# Substitutions in an antibody Fv against a DUF302 protein

The target is a bacterial DUF302 domain-containing protein, possibly just one domain of it. The site consists mostly of loops, flanked by residues from helices and strands, and carries both acidic and basic side chains.

Target sequence: MNYYFAKTLPIDFDDAVRRTTEVLKAEGFGIVTEIDIQDTLKRKINIDFRRYRILGACNPVLAHEALQIEDKVGTMLPCNVVVQDIGGGRTEVAAIDPVASMQAIDNPRLKDAAARVQAKLRRVIEGL

Starting Fv: VH: QITLKESGPTLVKPTQTLTLTCTVSGFDVAYQSVHWIRQPPGKALEWLGVIWPGNQANYNAAFMSRLTITKDNSKNQVVLTMNNMDPVDTATYYCARRGNDTFDLAYWGQGTLVTVSS VL: DIQMTQSPSSLSASVGDRVTITCKASQDIRDGLAWYQQKPGKAPKLLIYDASERATGVPDRFSGSGYGTDFTFTISSLQPEDIATYFCQQRKSSPLTFGQGTKLEIK

Predicted structure:
């Protein structure tokens, strides 16, 4: 089982971050966290790295529902979307598959909520 | 003192494979990226690609089908391999590293001229 | 690919003159522009990065400005050792691309 959905875009990194943010918003996800991996690795351990961004995407209605069902599900929130520069004028976007990531959670009521988030994230990647 | 030096053949026949080695000193390729750039005589510089510490390489799409960049961390060397050389590939080839305060290329090797002819 | 177009292609000026070179990007590169000096038979030398920041050890007569698509490189008082070709480079998008260069000569 693959733990992500991914698509390669023929656009530069900054435009891909902007486009990903727009498509996430259309599916009800706001960006609540953002991690610049390139900058972080340079500043903290002096390691050079390609442009790589982690976007923490949150749909508040779905997150609240999931937290009511399983109080420790917050260890798997927010839904991460990765944007990375892969060269050749191309950028890759990958979103977590929450059905795959939550397989360790033995709670049948969470399964339906995870499937709805999965469907939305699949549409995000397909709509890039 | 950070230094880079290109080495390899100066004459290559059409269709042959070029292999150039960049030997670096004053930093560790396990933690710093190295770029390859070439300059045809009298023309603009052309960026070829970069190899990252994790051994991932990003290439200029124009050369991607015949270009490979690899490295050997134990020797502090980065290797450019370019297949199917053509006379238009005649150029001075440079390896380079970013500056300490910038992602732009502050440290360059002296360059090596590679001539592609029969 | 982002095209970098420099103007002029060559330039002749006297010692002490103010010299200006422009660079235009085919798309918005924000401040992701560098300026290099290259003397014959030598590797490029980084002068300016992030459009306006001088690299370490670069004299303050060299400066850069601009944002977006239009960029300017200036030598405030030309010195004899400034004979070289100057070119811009964008880092916003892969592949990195370079201007064709401006050859600077002293009268």
């Amino acid at each position: 089982m693959n733990y992500y959905f991914a698509k390669t875009l023929p656009i530069d990194f900054d435009d891909a971050v902007r486009r990903t943010t727009e498509v996430l918003k259309a599916e009800g996800f706001g960006i609540v966290t953002e991690i610049d991996i390139q900058d972080t690795l340079k500043r903290k351990i002096n390691i050079d790295f390609r442009r790589y961004r982690i976007l923490g995407a949150c749909n508040p209605v779905l997150a609240h529902e999931a937290l009511q069902i399983e109080d420790k599900v917050g260890t798997m929130l927010p839904c991460n979307v990765v944007v990375q520069d892969i060269g050749g004028g191309r950028t890759e976007v990958a979103a977590i598959d929450p059905v795959a990531s939550m397989q360790a959670i033995d709670n049948p009521r969470l399964k339906d909520a995870a499937a709805r988030v999965q469907a939305k994230l699949r549409r995000v990647i397909e709509g890039l | 003192q950070i230094t880079l030096k290109e080495s390899g053949p100066t004459l290559v026949k059409p269709t042959q494979t070029l292999t150039l080695t960049c030997t670096v000193s004053g930093f560790d390729v396990a933690y710093q990226s190295v770029h390859w750039i070439r300059q045809p005589p009298g023309k603009a510089l052309e960026w070829l690609g970069v190899i990252w510490p994790g051994n991932q390489a990003n290439y200029n799409a124009a050369f991607m089908s015949r270009l490979t960049i690899t490295k050997d961390n134990s020797k502090n060397q980065v290797v450019l391999t370019m297949n199917n050389m053509d006379p238009v590939d005649t150029a001075t080839y440079y390896c380079a590293r970013r500056g300490n305060d910038t992602f732009d290329l502050a440290y360059w090797g002296q360059g090596t001229l590679v001539t592609v002819s029969s | 690919d982002i095209q970098m177009t420099q103007s002029p292609s060559s330039l002749s000026a006297s010692v002490g003159d103010r010299v200006t070179i422009t660079c235009k990007a085919s798309q918005d590169i924000r401040d992701g522009l560098a300026w290099y000096q290259q003397k014959p038979g030598k590797a490029p030398k980084l002068l300016i990065y992030d459009a306006s920041e001088r690299a370490t050890g670069v004299p303050d007569r060299f400066s850069g400005s601009g944002y977006g698509t239009d960029f300017t490189f200036t030598i405030s008082s030309l010195q004899p050792e400034d004979i070289a070709t100057y070119f811009c480079q964008q880092r916003k998008s892969s592949p990195l691309t370079f201007g064709q260069g401006t050859k600077l000569e002293i009268k």

Binder residues are marked VH or VL and numbered sequentially along each chain, not by an antibody scheme. All structures and binding effects here are computed predictions, not experimental findings. Each mutant is made from the best design so far, called the parent, and only a mutant that improves on it is carried forward.

## VL R30H/S93T

VL R30, in CDR-L1, forms a salt bridge with target D14, and VL S93, in CDR-L3, rests against target D12. Suppose R30H/S93T were present. Would the Fv become a poorer binder?

Prediction: Yes, a poorer one. The mutant has no reliable bound position. Histidine is mostly neutral and probably gives up the salt bridge, though the branched threonine may also contribute.

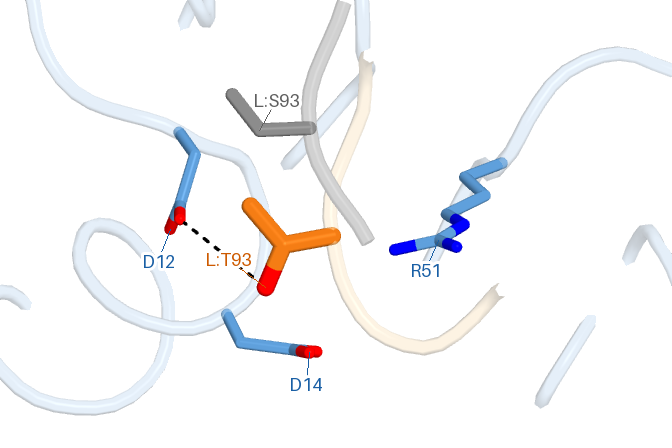
VL S93T with target D12, D14 and R51; close-ups show the old side chain in gray, the new one in orange and target residues in blue. These views use one predicted model apiece and draw its polar contacts as dashes; the text goes by what most predictions agree on, which may be fewer bonds.

## VH Y59W/D101K

VH Y59, in CDR-H2, shares a backbone hydrogen bond with target G88, while VH D101, in CDR-H3, only grazes target K42. Would Y59W/D101K bind better or worse than the parent?

Prediction: Worse than the parent. No convincing complex emerges. The lysine may repel target K42, or the bulky tryptophan may disturb its loop; the effects cannot be separated.

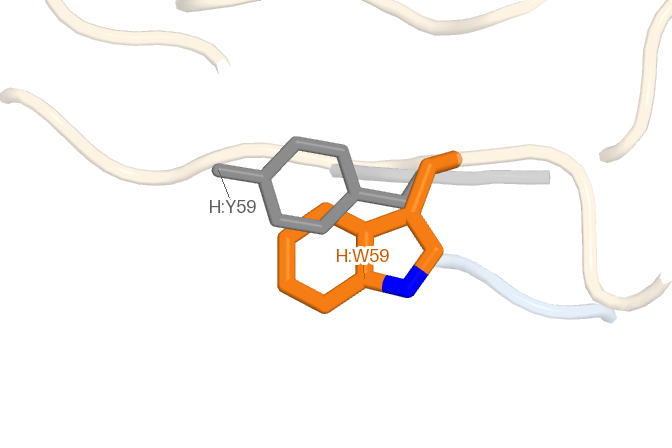
VH Y59W laid onto the parent's pose, with no target residue near enough to draw.

## VH Y31D / VL K92H

VH Y31, in CDR-H1, lies against target I47 and bonds backbone to backbone with target D48. VL K92 forms a salt bridge with target D12 and a backbone hydrogen bond to target R51. Is Y31D/K92H worth pursuing for binding?

Prediction: No, it binds worse. Its placement is uncertain. Both substitutions make the binder less positive near target aspartates, a plausible cost at either position.

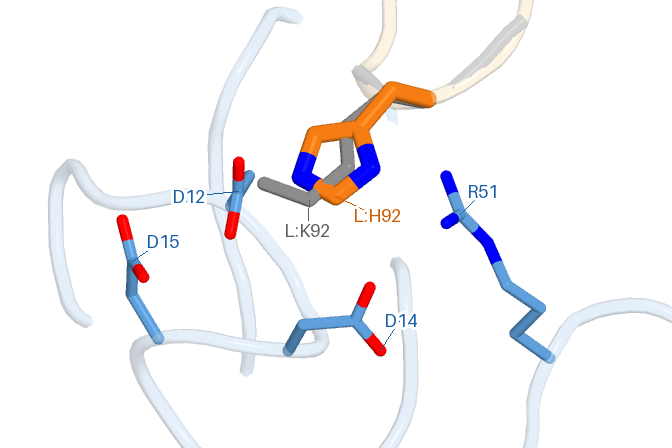
VL K92H laid onto the parent's pose, with target D12, D14, D15 and R51.

## VH S33Y/F103R

VH S33 hydrogen-bonds to target D48 through both backbone and side chain, and VH F103 leans on target Q38 and K42. Does S33Y/F103R bind more tightly than the parent does?

Prediction: No, less tightly. The new contacts cannot be assigned. Tyrosine may be too large for serine's place beside target D48, and arginine would bring a like charge toward target K42.

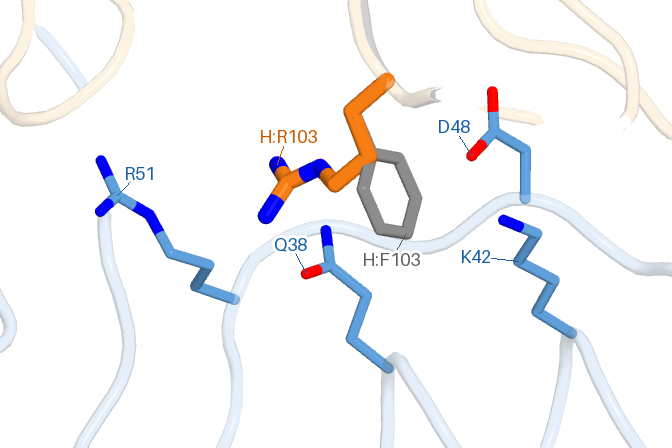
VH F103R laid onto the parent's pose, with target Q38, K42, D48 and R51.

## VL S93Q

VL S93 is the small polar residue touching target D12. Suppose S93Q were present. Would the Fv become a poorer binder?

Prediction: Yes, a poorer one. This substitution alone leaves the docking uncertain. Together with the threonine mutant, it suggests that the position has little room for more than serine.

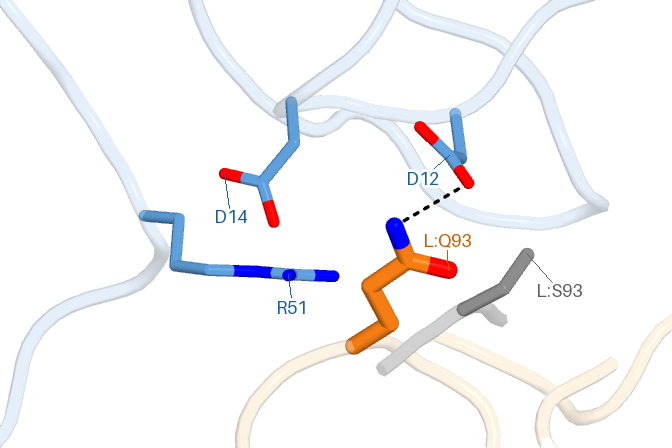
VL S93Q with target D12, D14 and R51.

## VH Y59F/D101S

Y59F removes the hydroxyl from VH Y59, whose backbone bonds to target G88. D101S removes the charge from VH D101, at the fringe of target K42. Would this mutant bind better or worse than the parent?

Prediction: Worse than the parent. It settles into no dependable arrangement. The hydroxyl may support the binder's own structure, or the aspartate may attract target K42 from a distance.

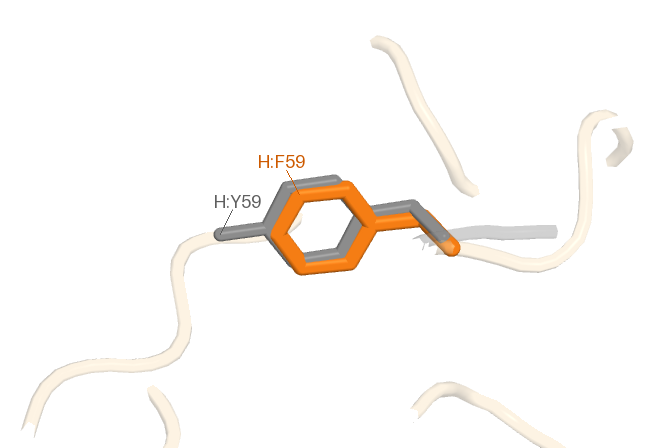
VH Y59F, with no target residue near enough to draw.

## VH N58R / VL S94D

VH N58 hydrogen-bonds to the backbone of target D85 and sits against target I86 and G87. VL S94 pairs its backbone with that of target G89. Is N58R/S94D worth pursuing for binding?

Prediction: No, it binds worse. The complex is too uncertain to inspect. Both old residues meet a glycine-rich turn at close range, where a long arginine or a charged aspartate may be hard to accommodate.

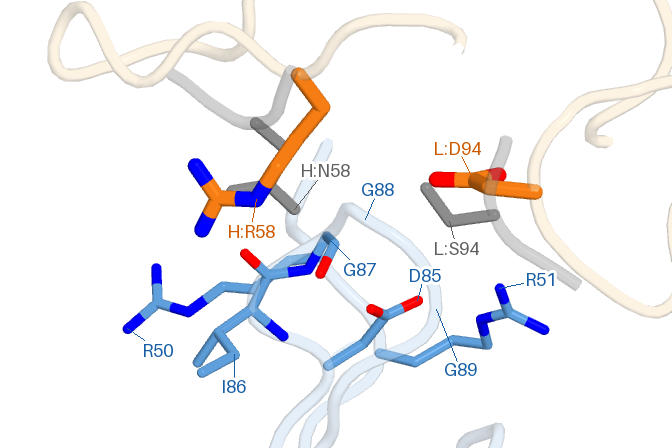
VH N58R and VL S94D with target R50, R51 and D85 through G89.

## VH Q56E

VH Q56 lies along target R50 and hydrogen-bonds to it. Q56E keeps the shape and adds a negative charge. Does this mutant bind more tightly than the parent does?

Prediction: No, less tightly. There is no trustworthy pose to show a salt bridge. Target D85 is also nearby and may repel glutamate, so a charge has to suit the whole neighborhood.

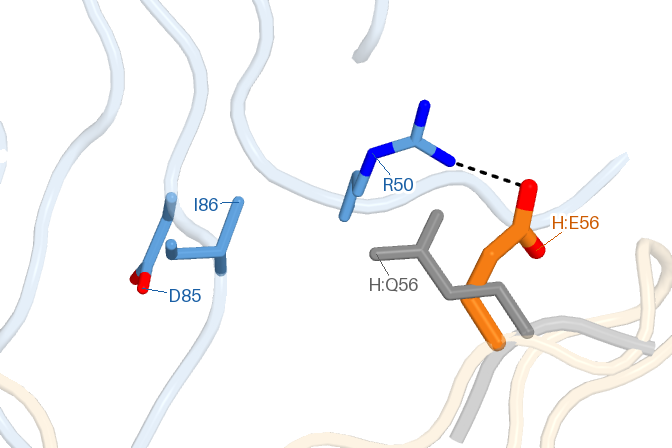
VH Q56E with target R50, D85 and I86.

## VH Y59N

VH Y59 meets target G88 through its backbone. Suppose Y59N were present, putting a small amide in place of the ring. Would the Fv become a poorer binder?

Prediction: Yes, a poorer one. No clear binding mode appears, and the backbone contact does not explain why. Since the tryptophan and phenylalanine mutants also fall behind, albeit with other substitutions, tyrosine may help hold CDR-H2 in shape.

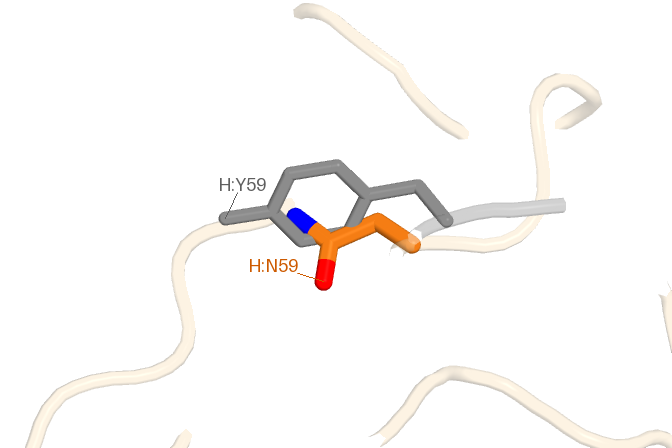
VH Y59N, with no target residue near enough to draw.

## VL S94P

VL S94 shares a main-chain hydrogen bond with target G89. Would S94P bind better or worse than the parent?

Prediction: Worse than the parent. The Fv cannot be placed with confidence. Proline lacks a backbone NH and restricts the chain's angles, so it may break that bond or reshape CDR-L3.

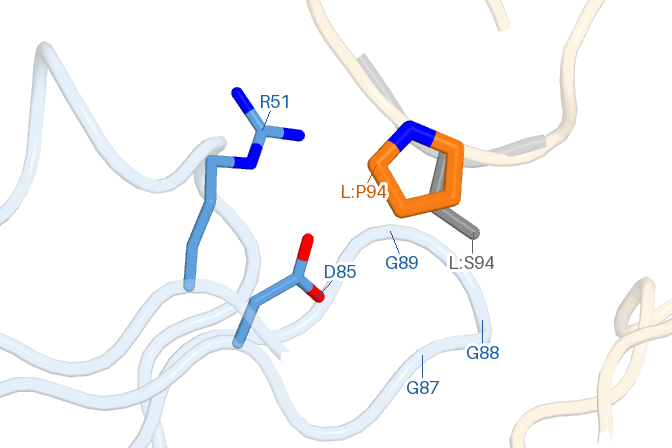
VL S94P laid onto the parent's pose, with target R51, D85, G87, G88 and G89.

## VH W52Q

VH W52, in CDR-H2, spreads its ring across target D48, F49 and R50. Is W52Q worth pursuing for binding?

Prediction: No, it binds worse. The interface is left unresolved. A flexible glutamine probably cannot replace the broad, flat surface that tryptophan offers this loop.

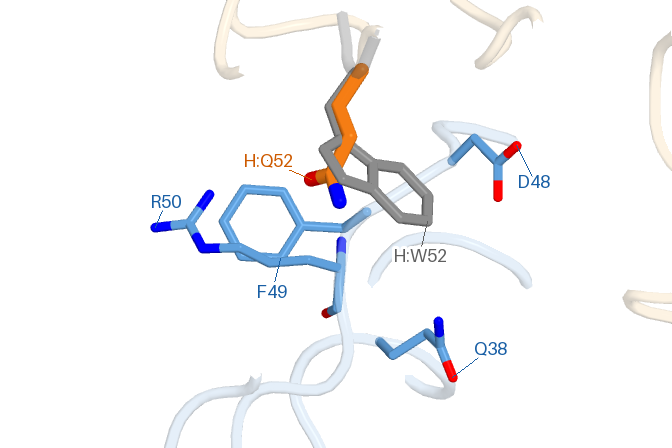
VH W52Q laid onto the parent's pose, with target Q38, D48, F49 and R50.

## VH F103Y / VL K92R

The parent is still the starting Fv. VH F103 touches target Q38 and K42, and VL K92 pairs with target D12 while its backbone bonds to target R51. Does F103Y/K92R bind more tightly than the parent does?

Prediction: Yes, more tightly, and it becomes the parent. VH Y103 keeps the ring's packing and adds a hydrogen bond to target D39. VL R92 keeps the backbone bond but now lies against target D14 and forms its salt bridge there, despite nearby like charges on target R18 and R51.

Elsewhere, the backbones of VH G99 and T102 gain hydrogen bonds to target K42. VH R98 loses its like-charge contact with that lysine, along with its salt bridge to target D48. Both substitutions extend polar reach while keeping the old chemistry, which likely helps, but neither can be credited alone.

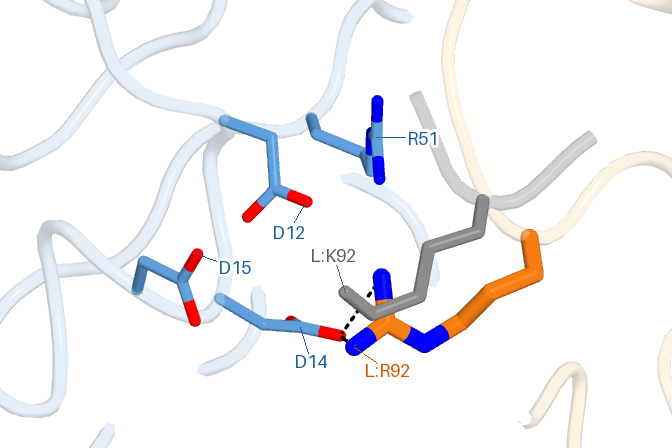
VL K92R with target D12, D14, D15 and R51.

## VH N100D / VL R92K

VH N100 just brushes target K42 and N46, while VL R92 engages target D14 and R51. Suppose N100D/R92K were present. Would the Fv become a poorer binder?

Prediction: Yes, a far poorer one, so VL R92 stays. No credible complex is found. The shorter lysine may not hold target D14 as arginine does, but the new acid beside VH D101 could also unsettle CDR-H3.

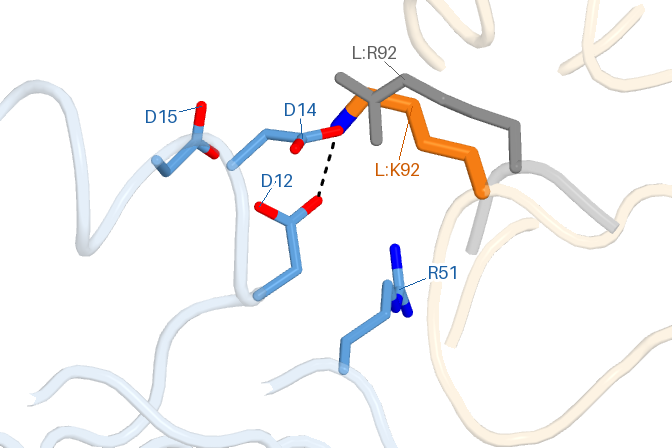
VL R92K with target D12, D14, D15 and R51.

## VH Y31K

VH Y31 rests on target I47, its backbone bonded to that of target D48. Would Y31K bind better or worse than the parent?

Prediction: Better than the parent, and it is carried forward. VH K31 preserves the packing and the backbone bond, so the ring appears dispensable, and framework residue VH M64 now touches target G88. The local contacts do not explain the gain. A positive charge near target D48 may help, which would fit the poorer showing of the mutant containing Y31D.

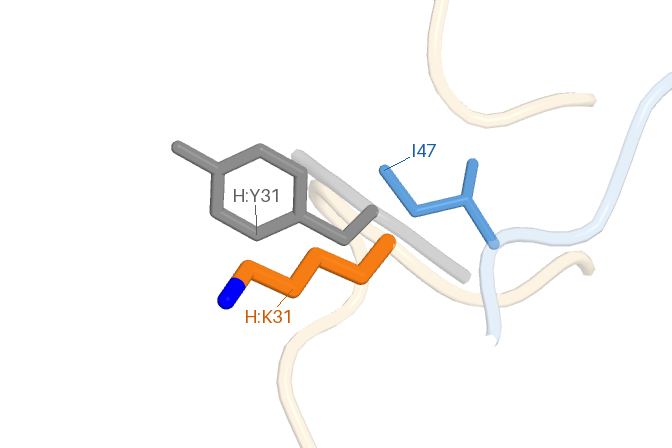
VH Y31K with target I47.

## VH N58Y

VH N58 fits against target I86 and G87 and bonds to the backbone of target D85. Is N58Y worth pursuing for binding?

Prediction: No, it binds far worse, and asparagine stays. The bound geometry becomes unreliable. Tyrosine, like arginine earlier, is probably too large to reproduce the short amide's close approach to the target backbone.

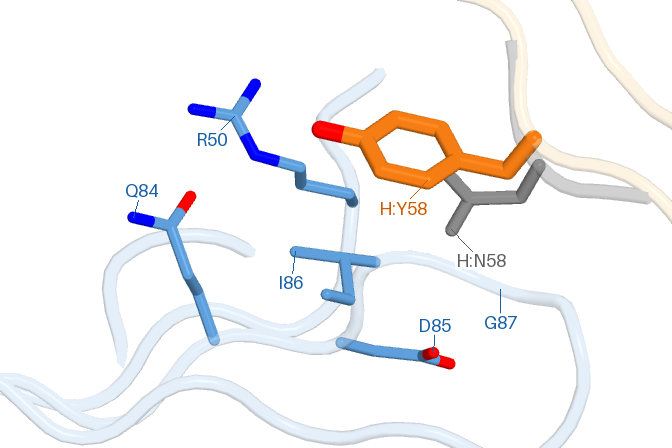
VH N58Y laid onto the parent's pose, with target R50 and Q84 through G87.

## VH Q32F

VH Q32, in CDR-H1, hydrogen-bonds to the backbone of target N46. Does Q32F bind more tightly than the parent does?

Prediction: Yes, far more tightly, and it is kept. VH F32 trades that bond for packing against target D48. VH R98 now lies against target K42 and D48 and hydrogen-bonds to target N46, while the bonds from VH G99 to target K42 and from VH Y103 to target D39 disappear. Closer packing and a better-placed VH R98 seem to outweigh the lost hydrogen bonds.

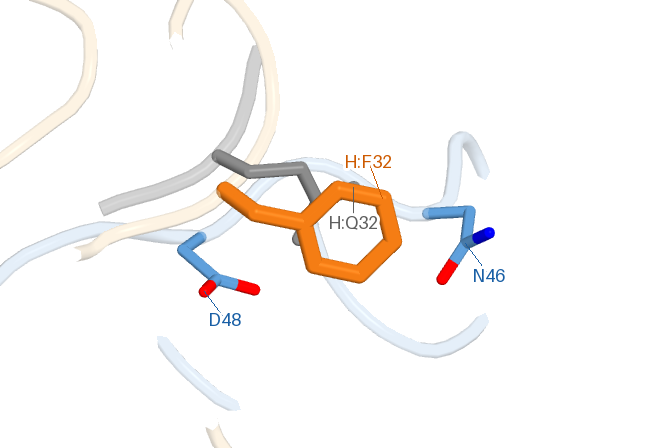
VH Q32F with target N46 and D48.

## VH Y31K/Q32F/F103Y / VL K92R

The best design combines these substitutions. It is predicted to bind far better than the starting Fv, although confidence in its modelled interface is only moderate.

Final Fv: VH: QITLKESGPTLVKPTQTLTLTCTVSGFDVAKFSVHWIRQPPGKALEWLGVIWPGNQANYNAAFMSRLTITKDNSKNQVVLTMNNMDPVDTATYYCARRGNDTYDLAYWGQGTLVTVSS VL: DIQMTQSPSSLSASVGDRVTITCKASQDIRDGLAWYQQKPGKAPKLLIYDASERATGVPDRFSGSGYGTDFTFTISSLQPEDIATYFCQQRRSSPLTFGQGTKLEIK

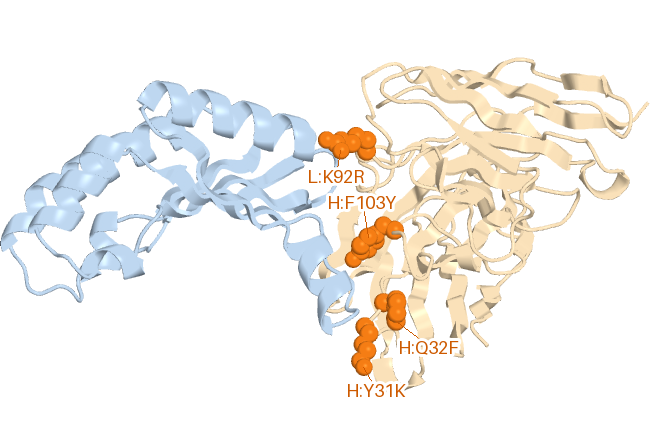
The whole final complex, with the target pale blue, the binder pale orange and the side chains that differ from the start as orange spheres.

The predictions favor a binder that surrounds target D48 and its loop. That means aromatic rings at VH 32 and 52, a small hydrogen-bonding serine at VH 33, and lysine at VH 31 against target I47. In the final complex VH R98 forms a salt bridge with target D48, while tyrosine at VH 103 covers target Q38, K42 and D48 and bonds to the backbone of target F49.

Beside that loop, they favor neutral amides at VH 56 and 58, facing target R50 and the backbone of target D85, with tyrosine retained at VH 59. At the acidic patch, they favor arginine at VL 92 for target D14 and serines at VL 93 and 94, which end up hydrogen-bonded to target D12.

Single substitutions argue against more bulk at VH 58 or VL 93, an acid at VH 56, proline at VL 94, and losing the ring at VH 52 or 59. Less directly, the paired ones argue against removing positive charge near target D12 and D14, or adding it at VH 101 or 103 beside target K42.